The target is a UrcA family protein from an Alphaproteobacteria bacterium. Its binding site is a mostly helical surface that mixes aliphatic, polar and charged side chains, and the binder is an antibody Fv. All structures and binding effects described here come from computation, not measurement.

Target sequence: MSRQLTLQATLILFLSAGPSAACDPEEMINELRAQCRDAITSAVTLIEPLKPALAAPDRNTVESKIKEATELCNSDKYSDGYTVTAKLARFIGHLEARSGIAPQL

Starting design: VH: EVQLVESGGGLVQPGRSLTLSCGASGFDFHLYSMHWVRQAPGKGLEWVSGINPDGSRTGYADSVKGRFIISRDNAKNSLYLHMRSLTAEDTALYYCAKFILLFGLDDDDDDYWGQGTLVTVSS VL: QSVLTQPPSVSAAPGQKVAISCSGSTSIFGSDDLSWYQQFPGTAPKLLLYDVNKRASGIPDRFSGSKSGTSATLGITGLQTGDEAVYFCSTFDYSDYKLLFGGGTKLTVL

The two are predicted to dock like this:
């Protein structure tokens, strides 16, 4: 009886911990979302110096992929967001090669 | 609604330090380069510093280089300017600004500027 | 700022047109990352044009822009007294990661 009451009291105490507790699910989701967004940010950072050389069809493709990835990260679809971001980064690499612009690492 | 709110300005003595903050909301802050622009009373616009989306590149006006540090925290949608070794020539209204990205990612084709925070450097 | 050069002032009568020039070095001024701003006293600057000739949201078509070589022009037709303001050109130098402003041009509408 006392072992069950101690376990239940310990469990209730952890569940009643404030929103800043280390096991806070909202904090974990915020971190996952931020990581998803950081991947997009890294890809966007690569495109900035290409802007003067970018023709309209390629600009539209980049724009569409940034929007798609951002919506996926913001909707907590992180795996899909990473997949779109990886395809975008590959496309940017293709644009760098076609334009004769050295890759930025 | 896009908002940029600067804070941290005030009256300081020459040689002291001050940190400005800019809170952003209503847009995907992590996609945009961000800038500090200042305007001394009766003077034109002077770009102070800028930072790219992931913070890997920064730029500074010659007048502030070595004294000012720009930074950002994308998780908090926040932009900062740490100012050291202030002089009377740094007295100005300091704006936080978001400029149009490379493409029309927003529904509006516009820049956004905060209201500015006043920094007065005087003995 | 000696990098982007604007005339300090221009003037014209209501209903007329005016052109405000902006010039710079080939290394800084070579991209189409060129913008124009309007500023009234006591207010933040307002974007008029970006990418040389694209109008920002809500900007009427009597504001126009062009660029040739290292010189850019803001054109304003059908001048109104409400157009009295200071106008700045701006460009971004991706090589040095610097945003540059011209010194500003005060437009007076007589």
């Amino acid at each position: 009886m006392s072992r069950q009451l101690t376990l239940q009291a310990t469990l209730i105490l952890f569940l009643s911990a404030g929103p800043s507790a280390a096991c806070d699910p909202e904090e974990m989701i915020n971190e996952l979302r931020a990581q998803c967004r950081d991947a997009i940010t890294s890809a966007v950072t690569l495109i900035e110096p290409l802007k003067p050389a970018l023709a309209a069809p390629d600009r539209n493709t980049v724009e569409s992929k940034i929007k798609e990835a951002t919506e996926l990260c913001n909707s907590d679809k992180y795996s899909d967001g990473y997949t779109v971001t990886a395809k975008l980064a590959r496309f940017i690499g293709h644009l760098e090669a076609r334009s004769g612009i050295a890759p930025q690492l | 609604e896009v908002q940029l709110v600067e804070s941290g300005g005030g009256l300081v003595q020459p040689g002291r330090s001050l940190t400005l903050s800019c809170g952003a909301s209503g847009f995907d802050f992590h996609l945009y380069s961000m800038h500090w622009v200042r305007q001394a009373p009766g003077k034109g616009l002077e770009w102070v510093s800028g930072i790219n989306p992931d913070g890997s590149r920064t730029g500074y006006a010659d007048s502030v280089k070595g004294r000012f540090i720009i930074s950002r925290d994308n998780a908090k949608n926040s932009l900062y300017l740490h100012m050291r070794s202030l002089t009377a020539e740094d007295t100005a209204l300091y704006y936080c600004a978001k400029f149009i990205l490379l493409f029309g990612l927003d529904d509006d084709d516009d820049d956004y500027w905060g209201q500015g925070t006043l920094v007065t450097v005087s003995s | 700022q000696s990098v982007l050069t604007q005339p300090p002032s221009v003037s014209a009568a209501p209903g007329q047109k005016v052109a405000i020039s902006c010039s710079g070095s080939t290394s800084i001024f070579g991209s189409d990352d060129l913008s124009w701003y309007q500023q009234f006293p006591g207010t933040a600057p307002k974007l008029l044009l970006y990418d040389v000739n694209k109008r920002a949201s809500g900007i009427p078509d009597r504001f126009s822009g062009s660029k040739s070589g290292t010189s850019a022009t803001l054109g304003i037709t059908g001048l109104q007294t409400g157009d009295e303001a200071v106008y700045f050109c701006s460009t971004f130098d991706y090589s040095d990661y610097k945003l540059l402003f011209g010194g500003g041009t005060k437009l007076t509408v007589l």

The prefixes H: and L: mark the binder's heavy and light chains, and target residues have no prefix. Numbering runs sequentially along each chain.

In the starting model, CDR-H1 places H:D28 against T70 and N74, H:H30 against R37 and T41, and H:L31 on I66, while H:S33 hydrogen-bonds to E48. CDR-H2 meets T45 and E48, and CDR-H3 covers residues from I47 to I66. L:D33 and L:D51 form salt bridges with K51 and R59, respectively.

## Variant 1

H:D28R/H:G104N is a far poorer predicted binder than the starting design. H:R28 leaves T70 and N74 for salt bridges with E31 and D38, and position 104 loses its backbone hydrogen bond to E63. The pose shifts, separating H:H30 from R37 and T41. The charge reversal may draw the loop toward the acidic patch, although neither swap is tested alone.

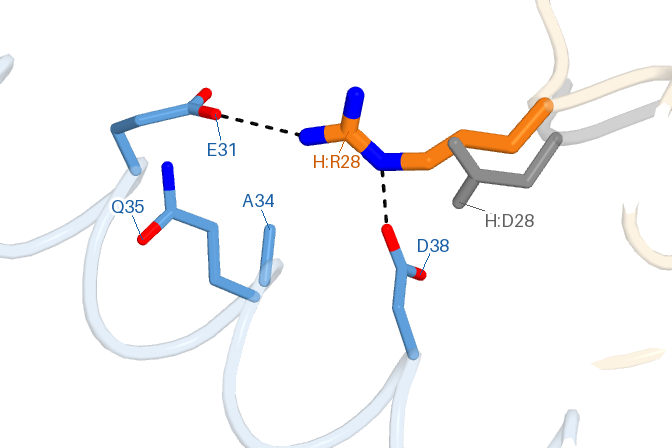
H:D28R near E31, A34, Q35 and D38, with the old binder overlaid on the new pose, the old side chain gray, the new one orange and target residues blue. Throughout, dashed lines are the polar contacts of just the one model drawn; the text follows the consensus of the predictions, so the two can differ.

## Variant 2

H:G104H/H:L105I comes out ahead in the prediction and becomes the current lead. H:H104 only grazes E63, giving up the glycine's backbone hydrogen bond. H:I105 packs against I66 and K67, where leucine met E63 and I66. Isoleucine may suit I66 and the aliphatic stem of K67, but either swap could account for the gain.

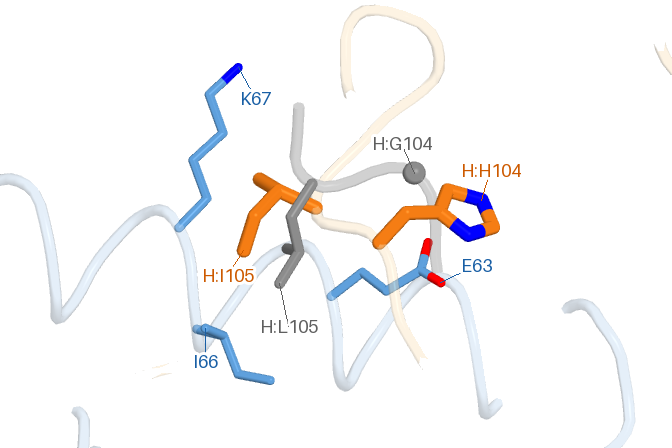
H:G104H/H:L105I beside E63, I66 and K67.

## Variant 3

With H:I105T, predicted affinity is lower than for the current lead. Threonine retains isoleucine's branching but is shorter and polar, and it hardly reaches I66 and K67. This single swap suggests that nonpolar packing at position 105 contributes at this stage.

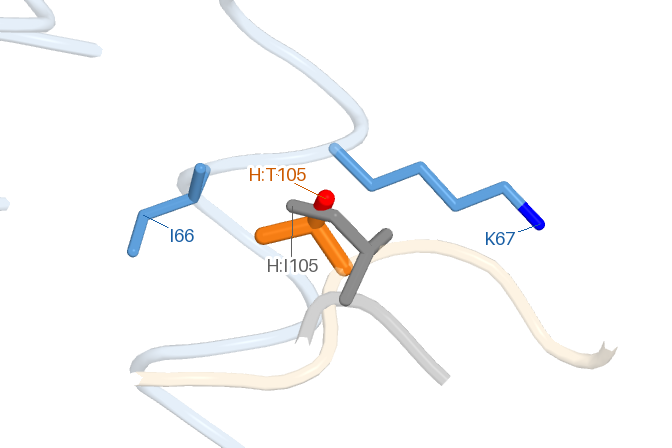
H:I105T beside I66 and K67.

## Variant 4

H:S33K/H:I105W/H:D106E is predicted to destabilize the complex greatly. H:K33 loses the serine's hydrogen bond to E48 and forms no salt bridge in its place. H:W105 packs against K67 but no longer I66, and H:E106 drops the aspartate's salt bridge to K67. Complementary charge appears insufficient without suitable geometry, though the three effects cannot be separated.

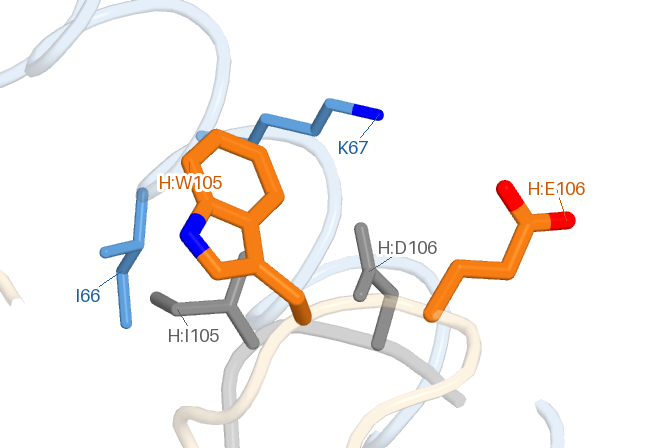
H:I105W/H:D106E near I66 and K67.

## Variant 5

H:L31G comes out far behind in the prediction. Leucine rests on I66, whereas the glycine variant yields no reliable binding pose, so its contacts cannot be interpreted. Removing the side chain probably costs a hydrophobic anchor and may also loosen CDR-H1.

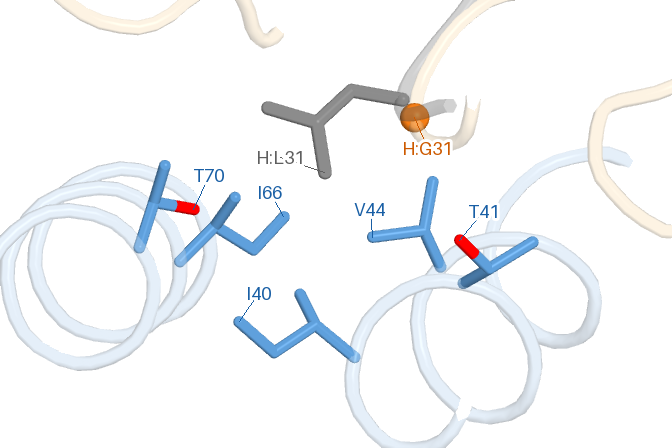
H:L31G overlaid on the earlier design's pose, with I40, T41, V44, I66 and T70.

## Variant 6

Predicted affinity is much lower with H:P53H/H:I105H/L:Y97N. In a shifted pose, H:H53 brushes L46 instead of the proline's neighbors T41, V44, T45 and E48. H:H105 keeps I66 but trades K67 for I40, and L:N97 loses a faint contact with E48. H:D28 also leaves T70 and N74 and approaches D38, where like charges may repel. No one swap can be blamed.

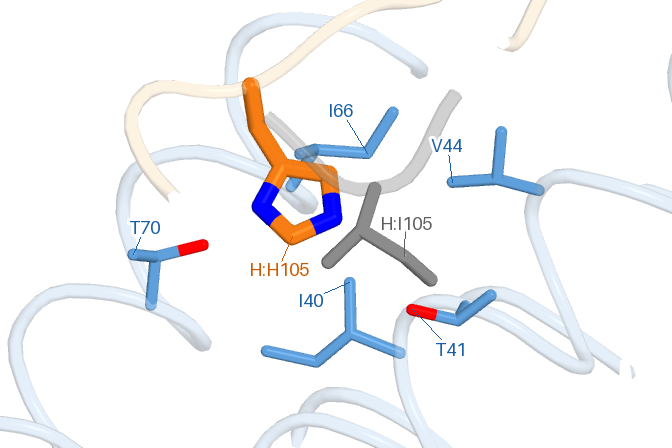
H:I105H among I40, T41, V44, I66 and T70, with the old binder overlaid on the new pose.

## Variant 7

H:D28Y/H:S33A/H:F103Y is a much poorer predicted binder. H:Y28 preserves the contacts with T70 and N74, and H:Y103 extends its packing from I66 to V44 and E63. However, H:A33 lacks the hydroxyl that bonded to E48, and H:H30 loses a hydrogen bond to the R37 backbone. These polar losses may outweigh the added packing, but the cause is not isolated.

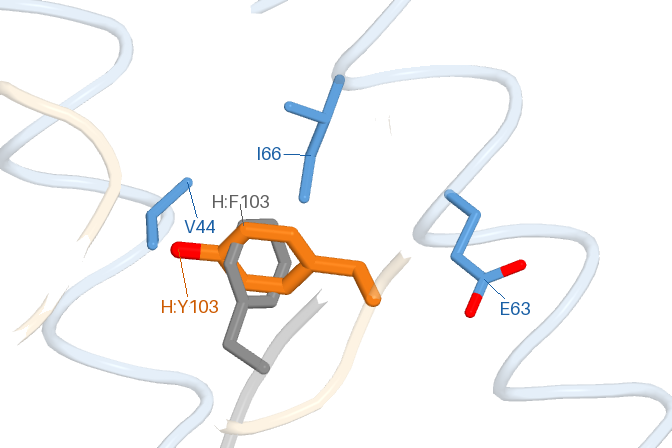
H:F103Y near V44, E63 and I66, with the old binder overlaid on the new pose.

## Variant 8

H:L31I is predicted to stabilize the complex and joins H:G104H/H:L105I in the current lead. The side chain's packing moves from I66 to V44, and L:Y97 gains a hydrogen bond to E48. Because the two residues are equal in size and both nonpolar, the benefit probably comes from shape, with isoleucine branching closer to the backbone.

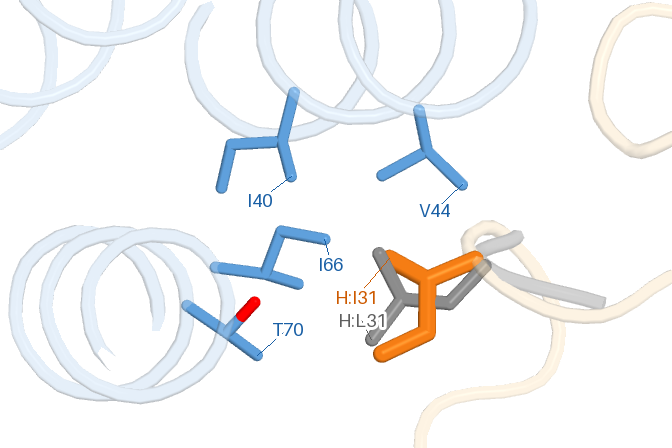
H:L31I among I40, V44, I66 and T70.

## Variant 9

H:N52Y/H:F103V leaves predicted affinity about the same and is not carried forward. H:Y52 packs against T45 and E48, which asparagine only skimmed, while the smaller H:V103 gives up packing against E63 and I66. Elsewhere, H:P53 and H:L101 gain packing, but the salt bridge from L:D33 to K51 disappears. Gains and losses plausibly cancel.

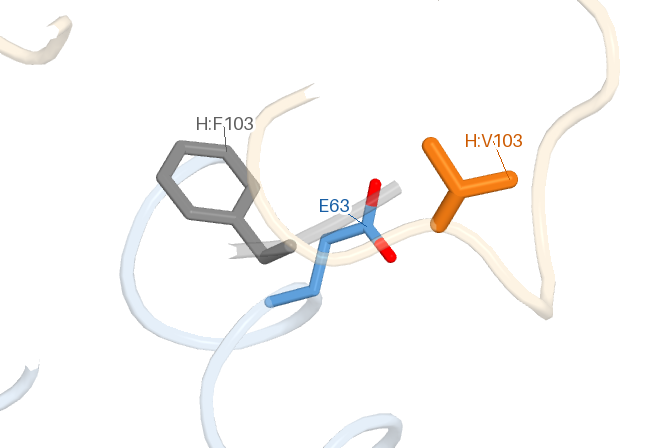
H:F103V near E63, with the old binder overlaid on the new pose.

## Variant 10

H:D28Y/H:L101S/L:F92L falls far behind the current lead in the prediction. H:Y28 stays on T70 but this time loses the hydrogen bond to N74. Position 101 loses its backbone hydrogen bond to K51, and L:L92 no longer skims E48. H:H30 moves its hydrogen bonding from R37 and T41 to T70, and the salt bridge from H:D106 to K67 breaks. The penalty may reflect these combined polar losses.

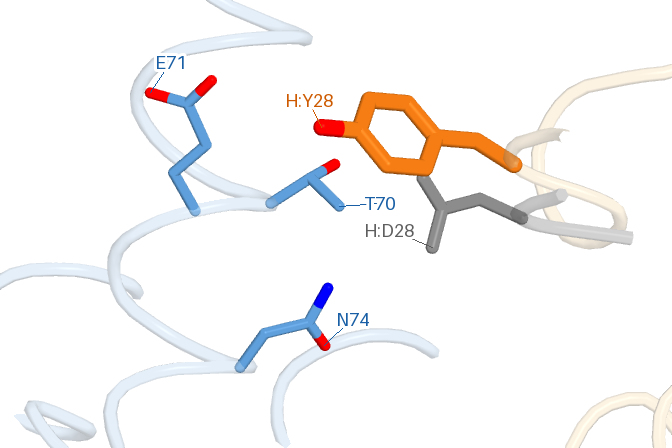
H:D28Y beside T70, E71 and N74.

## Variant 11

H:I100G/H:F103N/H:D108E is a better predicted binder, and all three swaps enter the current lead. H:N103 hydrogen-bonds to E48, whereas phenylalanine lay against E63 and I66. H:L101 now covers those two residues, and H:I31 adds I66, although H:H30 loses some contacts. H:G100 gives up a marginal contact with K51, and H:E108 gains one with K67. CDR-H3 appears to rearrange, perhaps helped by glycine's flexibility.

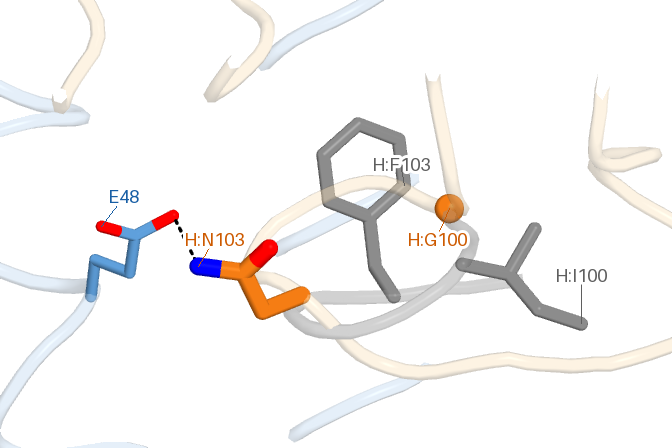
H:I100G/H:F103N with E48, the old binder overlaid on the new pose.

## Variant 12

H:S33Y/H:L101I/H:L102I is predicted to destabilize the complex severely. H:Y33 still bonds to E48 and adds packing there and at K51. H:I101, however, loses the leucine's packing against E63, I66 and K67, and H:I102 keeps I47 but moves from E48 and K51 to R59 and V62. The hydrogen bonds from H:N103 to E48 and from the H:D54 backbone to T45 also disappear. Altered branching or the bulky tyrosine could be disturbing the loops.

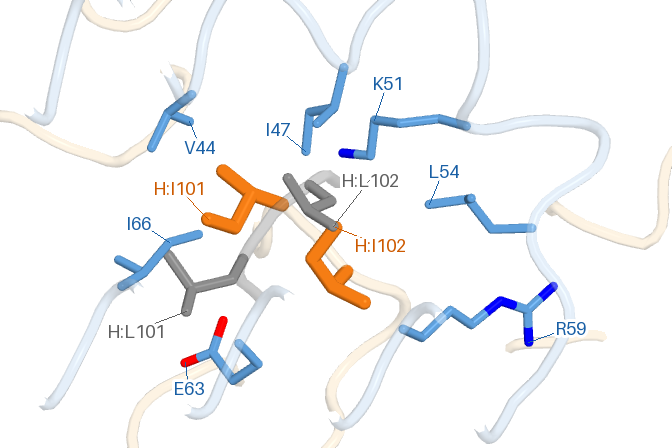
H:L101I/H:L102I among V44, I47, K51, L54, R59, E63 and I66.

## Variant 13

With H:I31M/H:S33N/H:P53G, predicted affinity is far lower. The binder adopts a different pose, with H:M31 against D38, T41 and S42 instead of V44 and I66. H:N33 loses the hydrogen bond to E48, and H:G53 makes no lasting contact. Changing two CDR-H1 anchors and a rigid proline together may remove what holds the Fv in register.

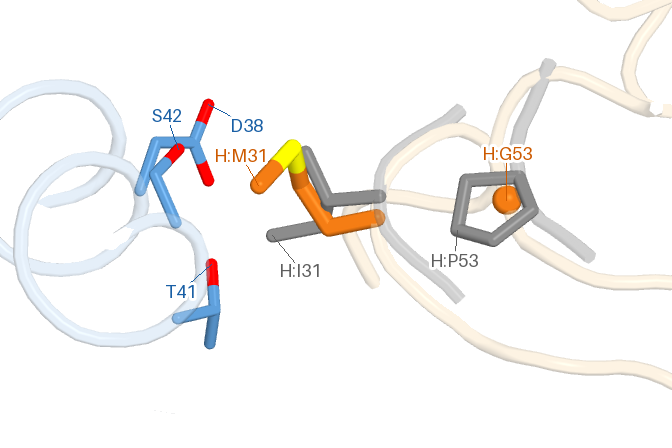
H:I31M/H:P53G with D38, T41 and S42, the old binder overlaid on the new pose.

## Variant 14

H:E108D comes out about level in the prediction, and the current lead keeps glutamate. Either acid makes only glancing contact with K67. This reversal suggests that the gain in variant 11 comes from H:I100G, H:F103N or both.

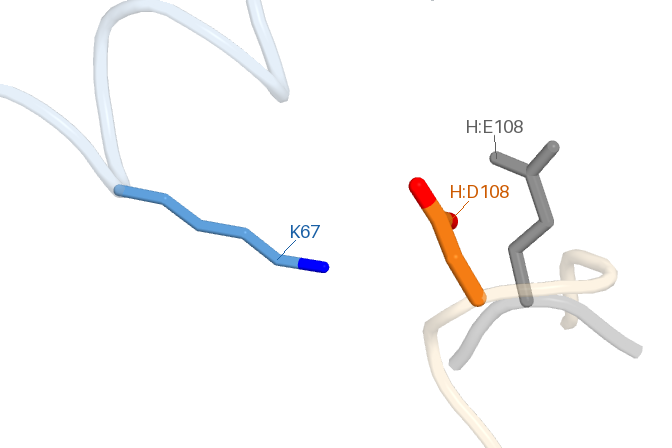
H:E108D near K67.

## Variant 15

H:D109Q is a poorer predicted binder. Aspartate forms a salt bridge with K67, whereas neutral glutamine merely brushes E63. H:L101 also loses K67, H:L102 moves from E48 toward R59 and V62, and H:N103 bonds to N60 instead of E48. The salt bridge therefore seems to help position CDR-H3.

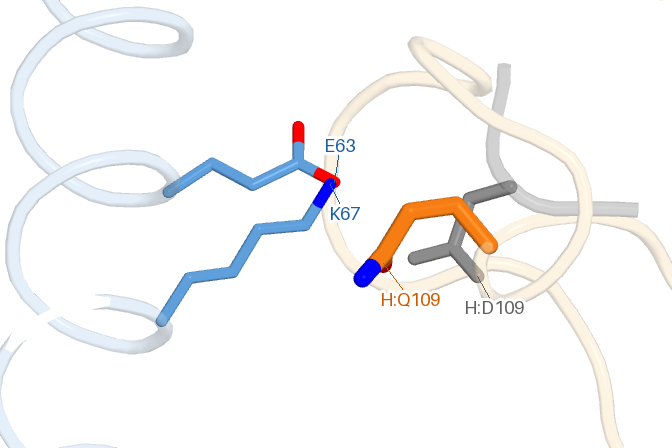
H:D109Q near E63 and K67.

## Final design and target preferences

The best design is variant 11, which carries H:L31I/H:I100G/H:F103N/H:G104H/H:L105I/H:D108E. It is a far better predicted binder than the starting design, and its interface is modelled with confidence.

Final design: VH: EVQLVESGGGLVQPGRSLTLSCGASGFDFHIYSMHWVRQAPGKGLEWVSGINPDGSRTGYADSVKGRFIISRDNAKNSLYLHMRSLTAEDTALYYCAKFGLLNHIDDEDDDYWGQGTLVTVSS VL: QSVLTQPPSVSAAPGQKVAISCSGSTSIFGSDDLSWYQQFPGTAPKLLLYDVNKRASGIPDRFSGSKSGTSATLGITGLQTGDEAVYFCSTFDYSDYKLLFGGGTKLTVL

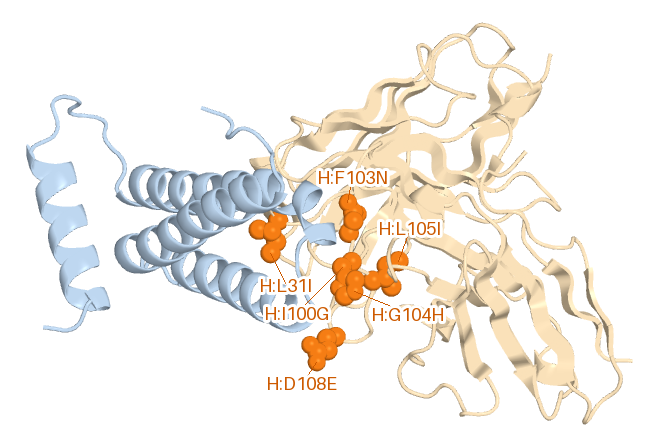
The final complex, with the target pale blue, the binder pale orange and side chains that differ from the start as orange spheres.

The predictions favor an aliphatic center surrounded by polar anchors. H:I31 covers V44 and I66, H:L101 lies across E63, I66 and K67, and H:L102 meets I47, E48 and K51. Isoleucine is also preferred to threonine at heavy-chain position 105 in an earlier lead, although it is not a main contact in the final model.

Around this center, small polar side chains at H:S33 and H:N103 bond to E48, while H:D28 bonds to N74, H:D54 to T45 and H:H104 to R59. H:H30 rests on R37, and L:Y94 on E48, K51 and P52. The acids H:D109 and L:D33 pair with K67 and K51, respectively.

Single swaps argue most directly against removing the side chain of H:I31, making H:I105 small and polar, or neutralizing H:D109. Replacing H:D28, H:S33 or H:P53 also accompanies large predicted losses, but always alongside other swaps, so that caution is less certain. The predictions consistently disfavor poses that move CDR-H1 toward D38, even when new contacts form there.